# Editing a minibinder against a SnoaL-like domain-containing protein

The target was a SnoaL-like domain-containing protein.

Target sequence: MDPKAEAEDIHQRREGKTSKSTAANNKAIVLEAIETLFNKRDYAAAERFWSPNYIQHSAHIAPGRDGLFGLVKSPPDTLNYEHDMIVAEGNLVIVHGRFSGSGAPTSWIAADILVMEEGVLAEHWDDTQDEATSVQSKSGNPMFGSSFPG

Starting binder sequence: SEALRFLRALRRFIRQLREMVRRVAASGGEDEFALQYYYSKLEKFVARARGYRGLSEEERREYEAVMREYEELKRRYDELMEELRRLRAAAQ

Binding was never measured, and all the structures and effects described here came from a structure prediction model.

## Mutant 1: F13L

F13, in the binder's first helix, lay against the target loop formed by G103, A104 and P105. With leucine there, the modelled interaction got much weaker, and the starting sequence remained the working design. The mutant could not be placed reliably on the target. Leucine is also hydrophobic, so the broad, flat shape of the ring probably mattered.

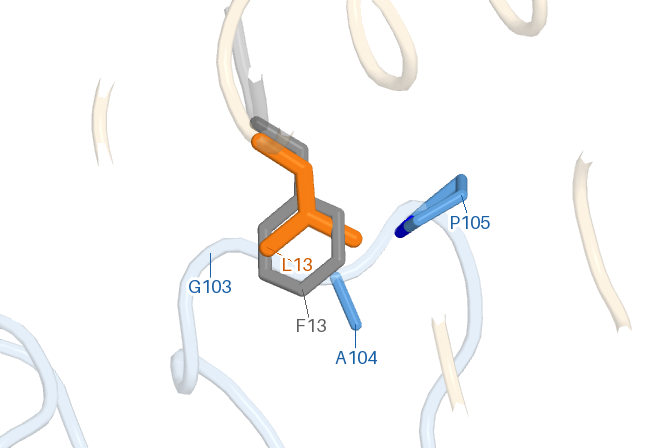
F13L beside target G103, A104 and P105, with the old side chain in gray, the new one in orange and target residues in blue. These views use one predicted model apiece and draw its polar contacts as dashes; the text goes by what most predictions agree on, which may be fewer bonds.

## Mutant 2: Y37D

In the binder's second helix, Y37 rested on target H60 and L71. Computed binding went down with aspartate. D37 still reached H60 but not L71, and binder K41 and K44 lost their salt bridges to target D130. A short, charged side chain seemed poorly suited to this partly hydrophobic patch.

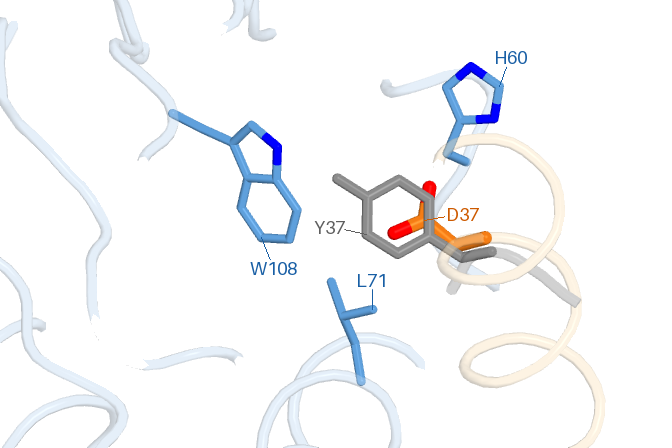
Y37D with target H60, L71 and W108.

## Mutant 3: M20L, F33S and F45D

M20 in helix 1 touched target S74. In helix 2, F33 met target A62, while F45 covered target P105, T106 and D130. The modelled interface improved, and this mutant became the working design.

L20 kept the S74 contact, and S33 only grazed target H60 and A62. D45 stayed against P105 and formed a hydrogen bond to T106, although binder K44 lost its salt bridge to D130. The new bond may have helped, but no edit was tested alone.

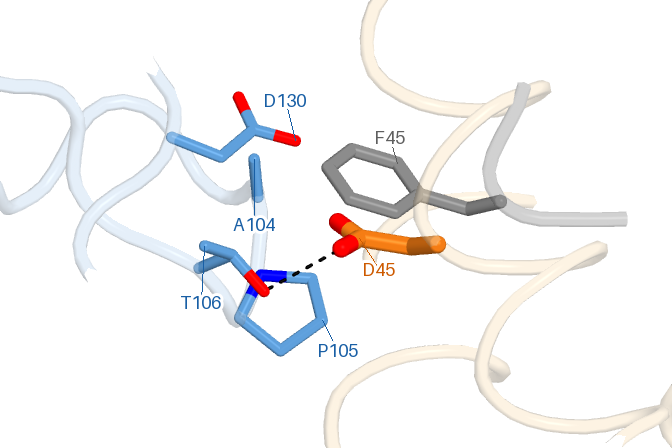
F45D with target P105, T106 and D130.

## Mutant 4: D31L, D45V and R48Y

D31, in a binder loop, brushed target G70 and S74, while D45 and R48 in helix 2 both hydrogen-bonded to target T106. The combination was inferior to the working design by the score.

L31 settled against G70, V45 kept only target P105, and Y48 bonded to target Q136. Losing the polar contacts with T106 plausibly outweighed the gains.

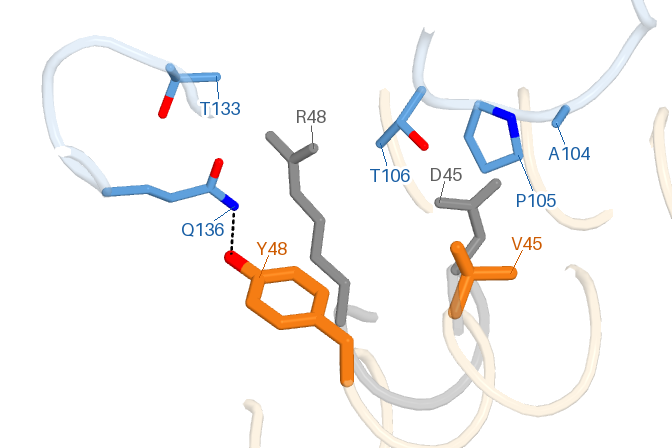
R48Y and D45V with target P105, T106 and Q136.

## Mutant 5: A34Y

The small A34 in helix 2 sat against target L71. Tyrosine made the modelled interface deteriorate sharply. Y34 reached both L71 and S74 of the target, but binder L20 lost S74, binder Y38 lost its hydrogen bond to the L71 backbone, and binder D45 lost its bond to target T106. The bulky ring probably pushed neighbouring residues out of position.

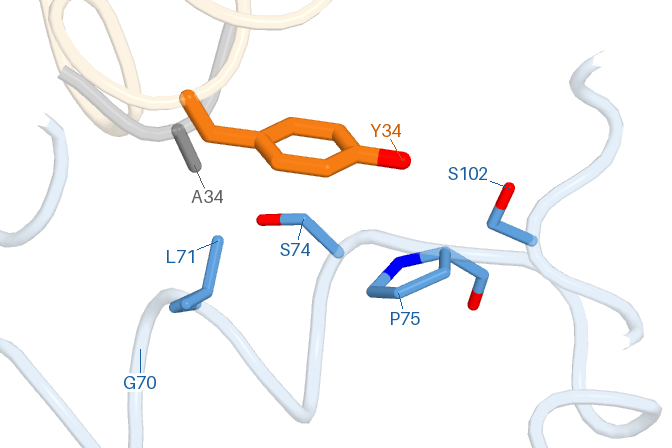
A34Y with target G70, L71 and S74.

## Mutant 6: F13E

This edit put a negative charge where binder F13 covered target G103, A104 and P105. The mutant was expected to be a weaker binder than the working design.

E13 kept G103 and A104, but both it and binder L10 lost P105. The hydrogen bonds from binder Q16 to the target S102 backbone and from binder D45 to target T106 also disappeared. Again the ring appeared to help seat this loop, though the contacts did not explain why glutamate cost less than leucine.

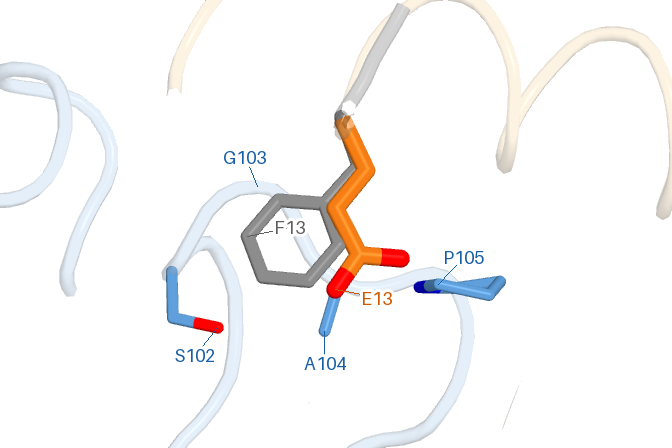
F13E with target S102, G103, A104 and P105.

## Mutant 7: L20V, A34M and Y38H

Binder L20 touched target S74, and A34 touched target L71. Y38 in helix 2 bonded to the L71 backbone and nestled among target L71, S74, P75 and S102. Computed binding fell steeply, and no dependable bound arrangement emerged. Shrinking the well-connected Y38 or crowding position 34 could have been responsible, but the edits could not be separated.

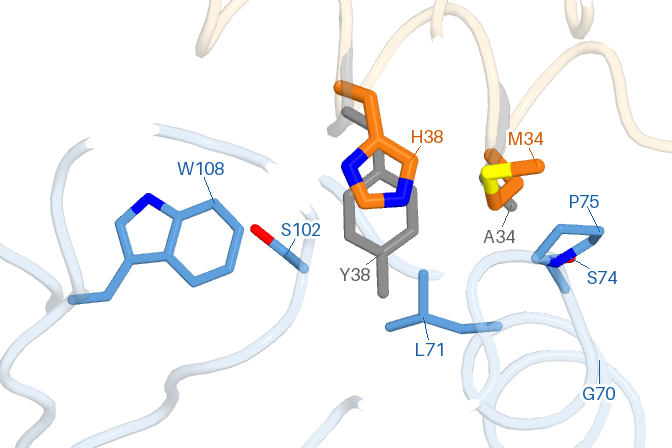
Y38H and A34M with target L71, S74, P75 and S102.

## Mutant 8: Y37F

In the working design, Y37 contacted target H60, L71 and W108 and hydrogen-bonded to W108. Removing its hydroxyl made the modelled interaction stronger, and the edit was carried forward.

F37 kept the same packing partners. Further along the helix, D45 gained a bond to the target T106 backbone and R48 came to rest against T106. The ring was apparently what this patch needed, and dropping the hydroxyl may have let the helix settle better.

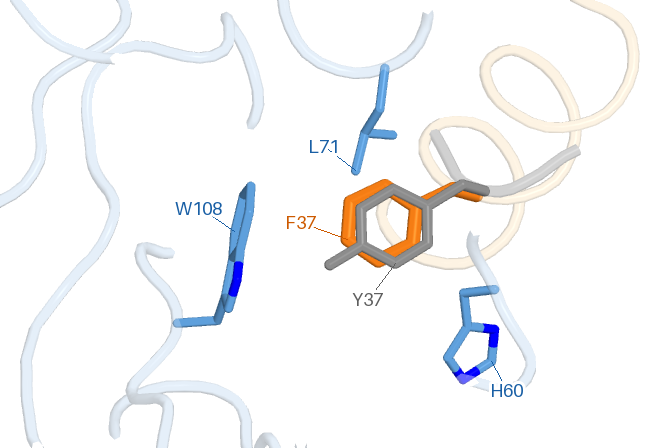
Y37F with target H60, L71 and W108.

## Mutant 9: E2A, A9L and R23M

Along helix 1, E2 grazed target G150, A9 lay against target P105, and R23 brushed target S74. This mutant was far inferior to the new working design by the score.

A2 had no lasting contact, L9 stayed on P105, and M23 just reached target P75. Binder D31 gained a bond to S74 and Y38 reached target P76, but binder L20 and Y38 both lost S74, and Y38 lost its bond to target L71. This suggested a shifted binder, perhaps from the extra bulk at position 9.

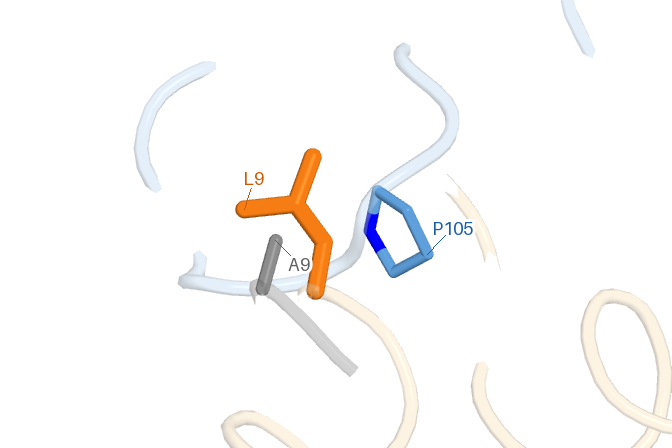
A9L with target P105.

## Mutant 10: Q36R and R48D

Q36 in helix 2 had no consistent partner. R48 hydrogen-bonded to target T106, Q136 and the E131 backbone. With both edits, the modelled interaction got weaker.

R36 found no partner either, while D48 sat close to the likewise negative target D130. The salt bridge to D130 passed from binder K41 to K44, and binder D45 lost its bond to the T106 backbone. Charge repulsion and the loss of arginine's hydrogen bonds were the likeliest causes.

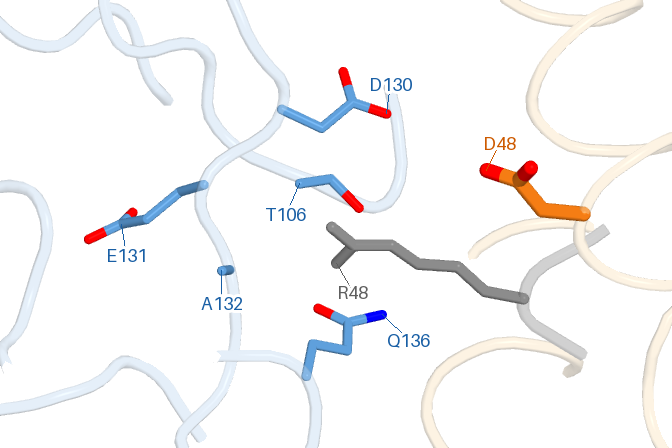
R48D with target T106, D130, E131 and Q136.

## Mutant 11: A9G, F13A and K41E

Binder A9 and F13 lay on the target's G103–P105 loop. K41 in helix 2 leaned on target W108 and formed a salt bridge with target D130. Computed binding went down.

G9 and A13 only skimmed the loop, and binder L10 lost P105. E41 kept W108 but put a negative charge near D130. Poorer packing and repulsion probably both contributed, despite new hydrogen bonds from binder E2 and R23 to target T133 and S74, respectively.

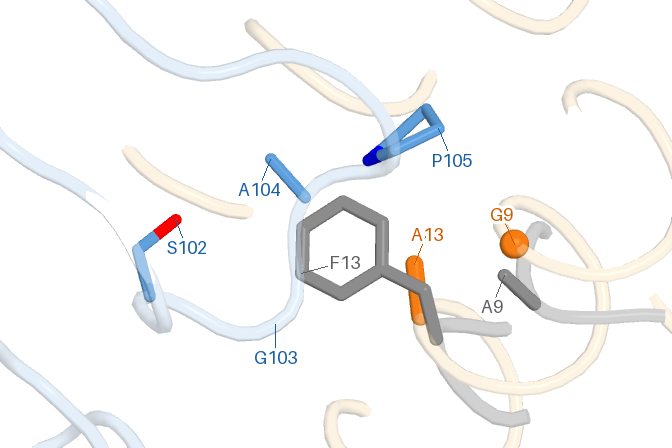
F13A and A9G with target G103, A104 and P105.

## Mutant 12: L42A

L42 in helix 2 made no persistent contact with the target. The alanine mutant was expected to be a much weaker binder.

A42 made no such contact either, yet binder L20 and Y38 lost target S74, and Y38 lost its bond to the target L71 backbone. New contacts from binder E2 to target T133 and from binder D31 to S74 did not compensate. L42 may have supported the binder's own helix packing, holding the contact residues in place.

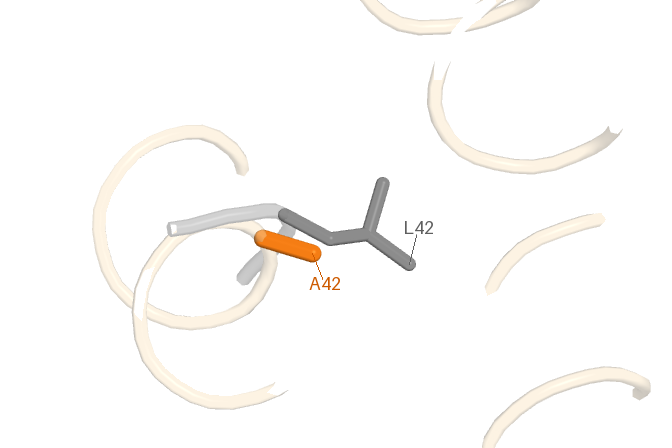
L42A, with no target residue near enough to be drawn.

## Mutant 13: F13Q, Y38S and D45S

Binder F13 covered target G103–P105, Y38 engaged target L71, S74, P75 and S102, and D45 held target P105 and T106. The modelled interface deteriorated greatly, leaving the binder's position uncertain. Removing both aromatic rings likely took away too much packing surface, although the share of each edit was unknown.

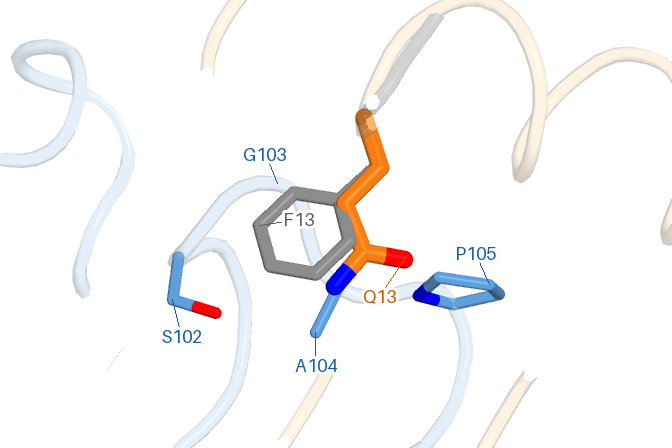
F13Q, laid onto the earlier design's pose, with target S102, G103, A104 and P105.

## Mutant 14: A9R and D45L

Binder A9 and D45 both touched target P105, and D45 also bonded to the side chain and backbone of target T106. The modelled interaction weakened.

R9 and L45 both stayed on P105, but leucine's side chain could not hydrogen-bond to T106. Binder Q16 lost target P76, L20 lost target S74, and Y38 lost its bond to target L71, while binder E2 and D31 gained contacts. Either the missing bonds or the larger residue at position 9 could have shifted the binder.

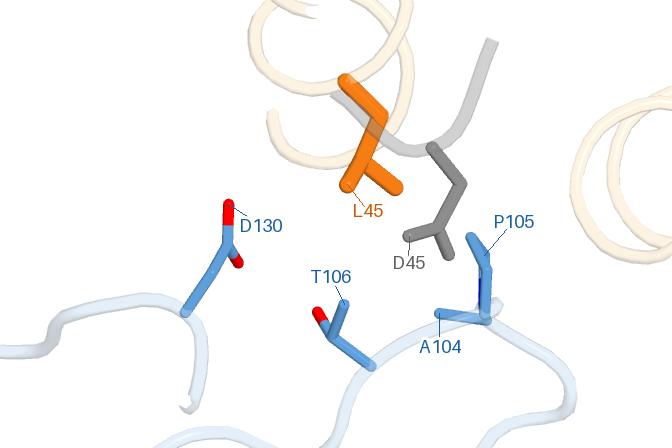
D45L with target P105, T106 and D130.

## Mutant 15: Q16Y and Y52L

Q16 in helix 1 touched target P76 and bonded to the target S102 backbone. Y52, in a binder loop, had no regular target contact. Computed binding went up, and both edits entered the working design.

Y16 gave up the S102 bond but spread across target S74, P75 and P76, hydrogen-bonding to the backbones of S74 and P75. L52 still had no partner. Aromatic rings pack well against prolines, so Y16 was the likelier contributor, though it was not tested alone.

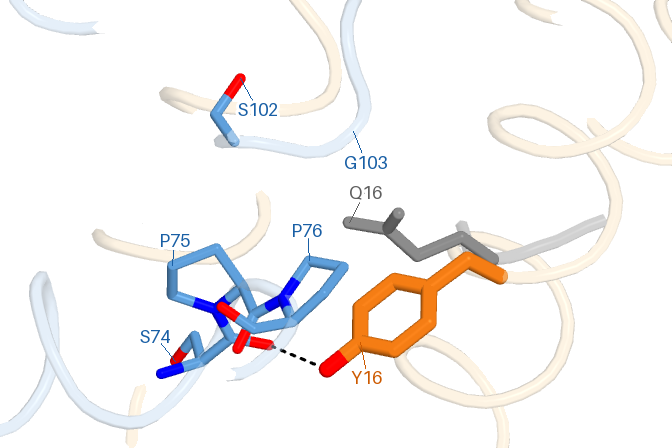
Q16Y with target S74, P75, P76 and S102.

## The final design and what the predictions favored

The best design was mutant 15, carrying Q16Y, M20L, F33S, Y37F, F45D and Y52L. It was expected to be a much stronger binder than the start, and its interface was predicted with confidence.

Final binder sequence: SEALRFLRALRRFIRYLRELVRRVAASGGEDESALQFYYSKLEKDVARARGLRGLSEEERREYEAVMREYEELKRRYDELMEELRRLRAAAQ

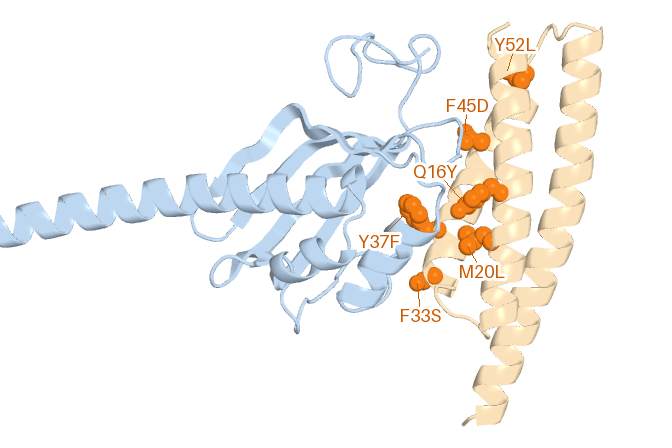
The final complex, with the target in pale blue, the binder in pale orange and side chains that differ from the start as orange spheres.

The predictions favored aromatic binder residues at the heart of the interface: F13 on target G103–P105, Y16 on target S74–P76, F37 against target H60, L71 and W108, and Y38 between target L71 and S102. Binder F6, A9 and L10 completed the hydrophobic cover over P105, and L20 met S74. Beside these, the favored binder residues were polar, with K41 pairing with target D130, and D45 and R48 hydrogen-bonding to target T106.

Single edits argued against replacing binder F13, putting a bulky ring at 34 or aspartate at 37, and trimming L42, even though it lay outside the interface. Less directly, the combined edits suggested keeping position 9 small, retaining Y38 and D45, and avoiding acidic residues at 41 and 48, next to target D130.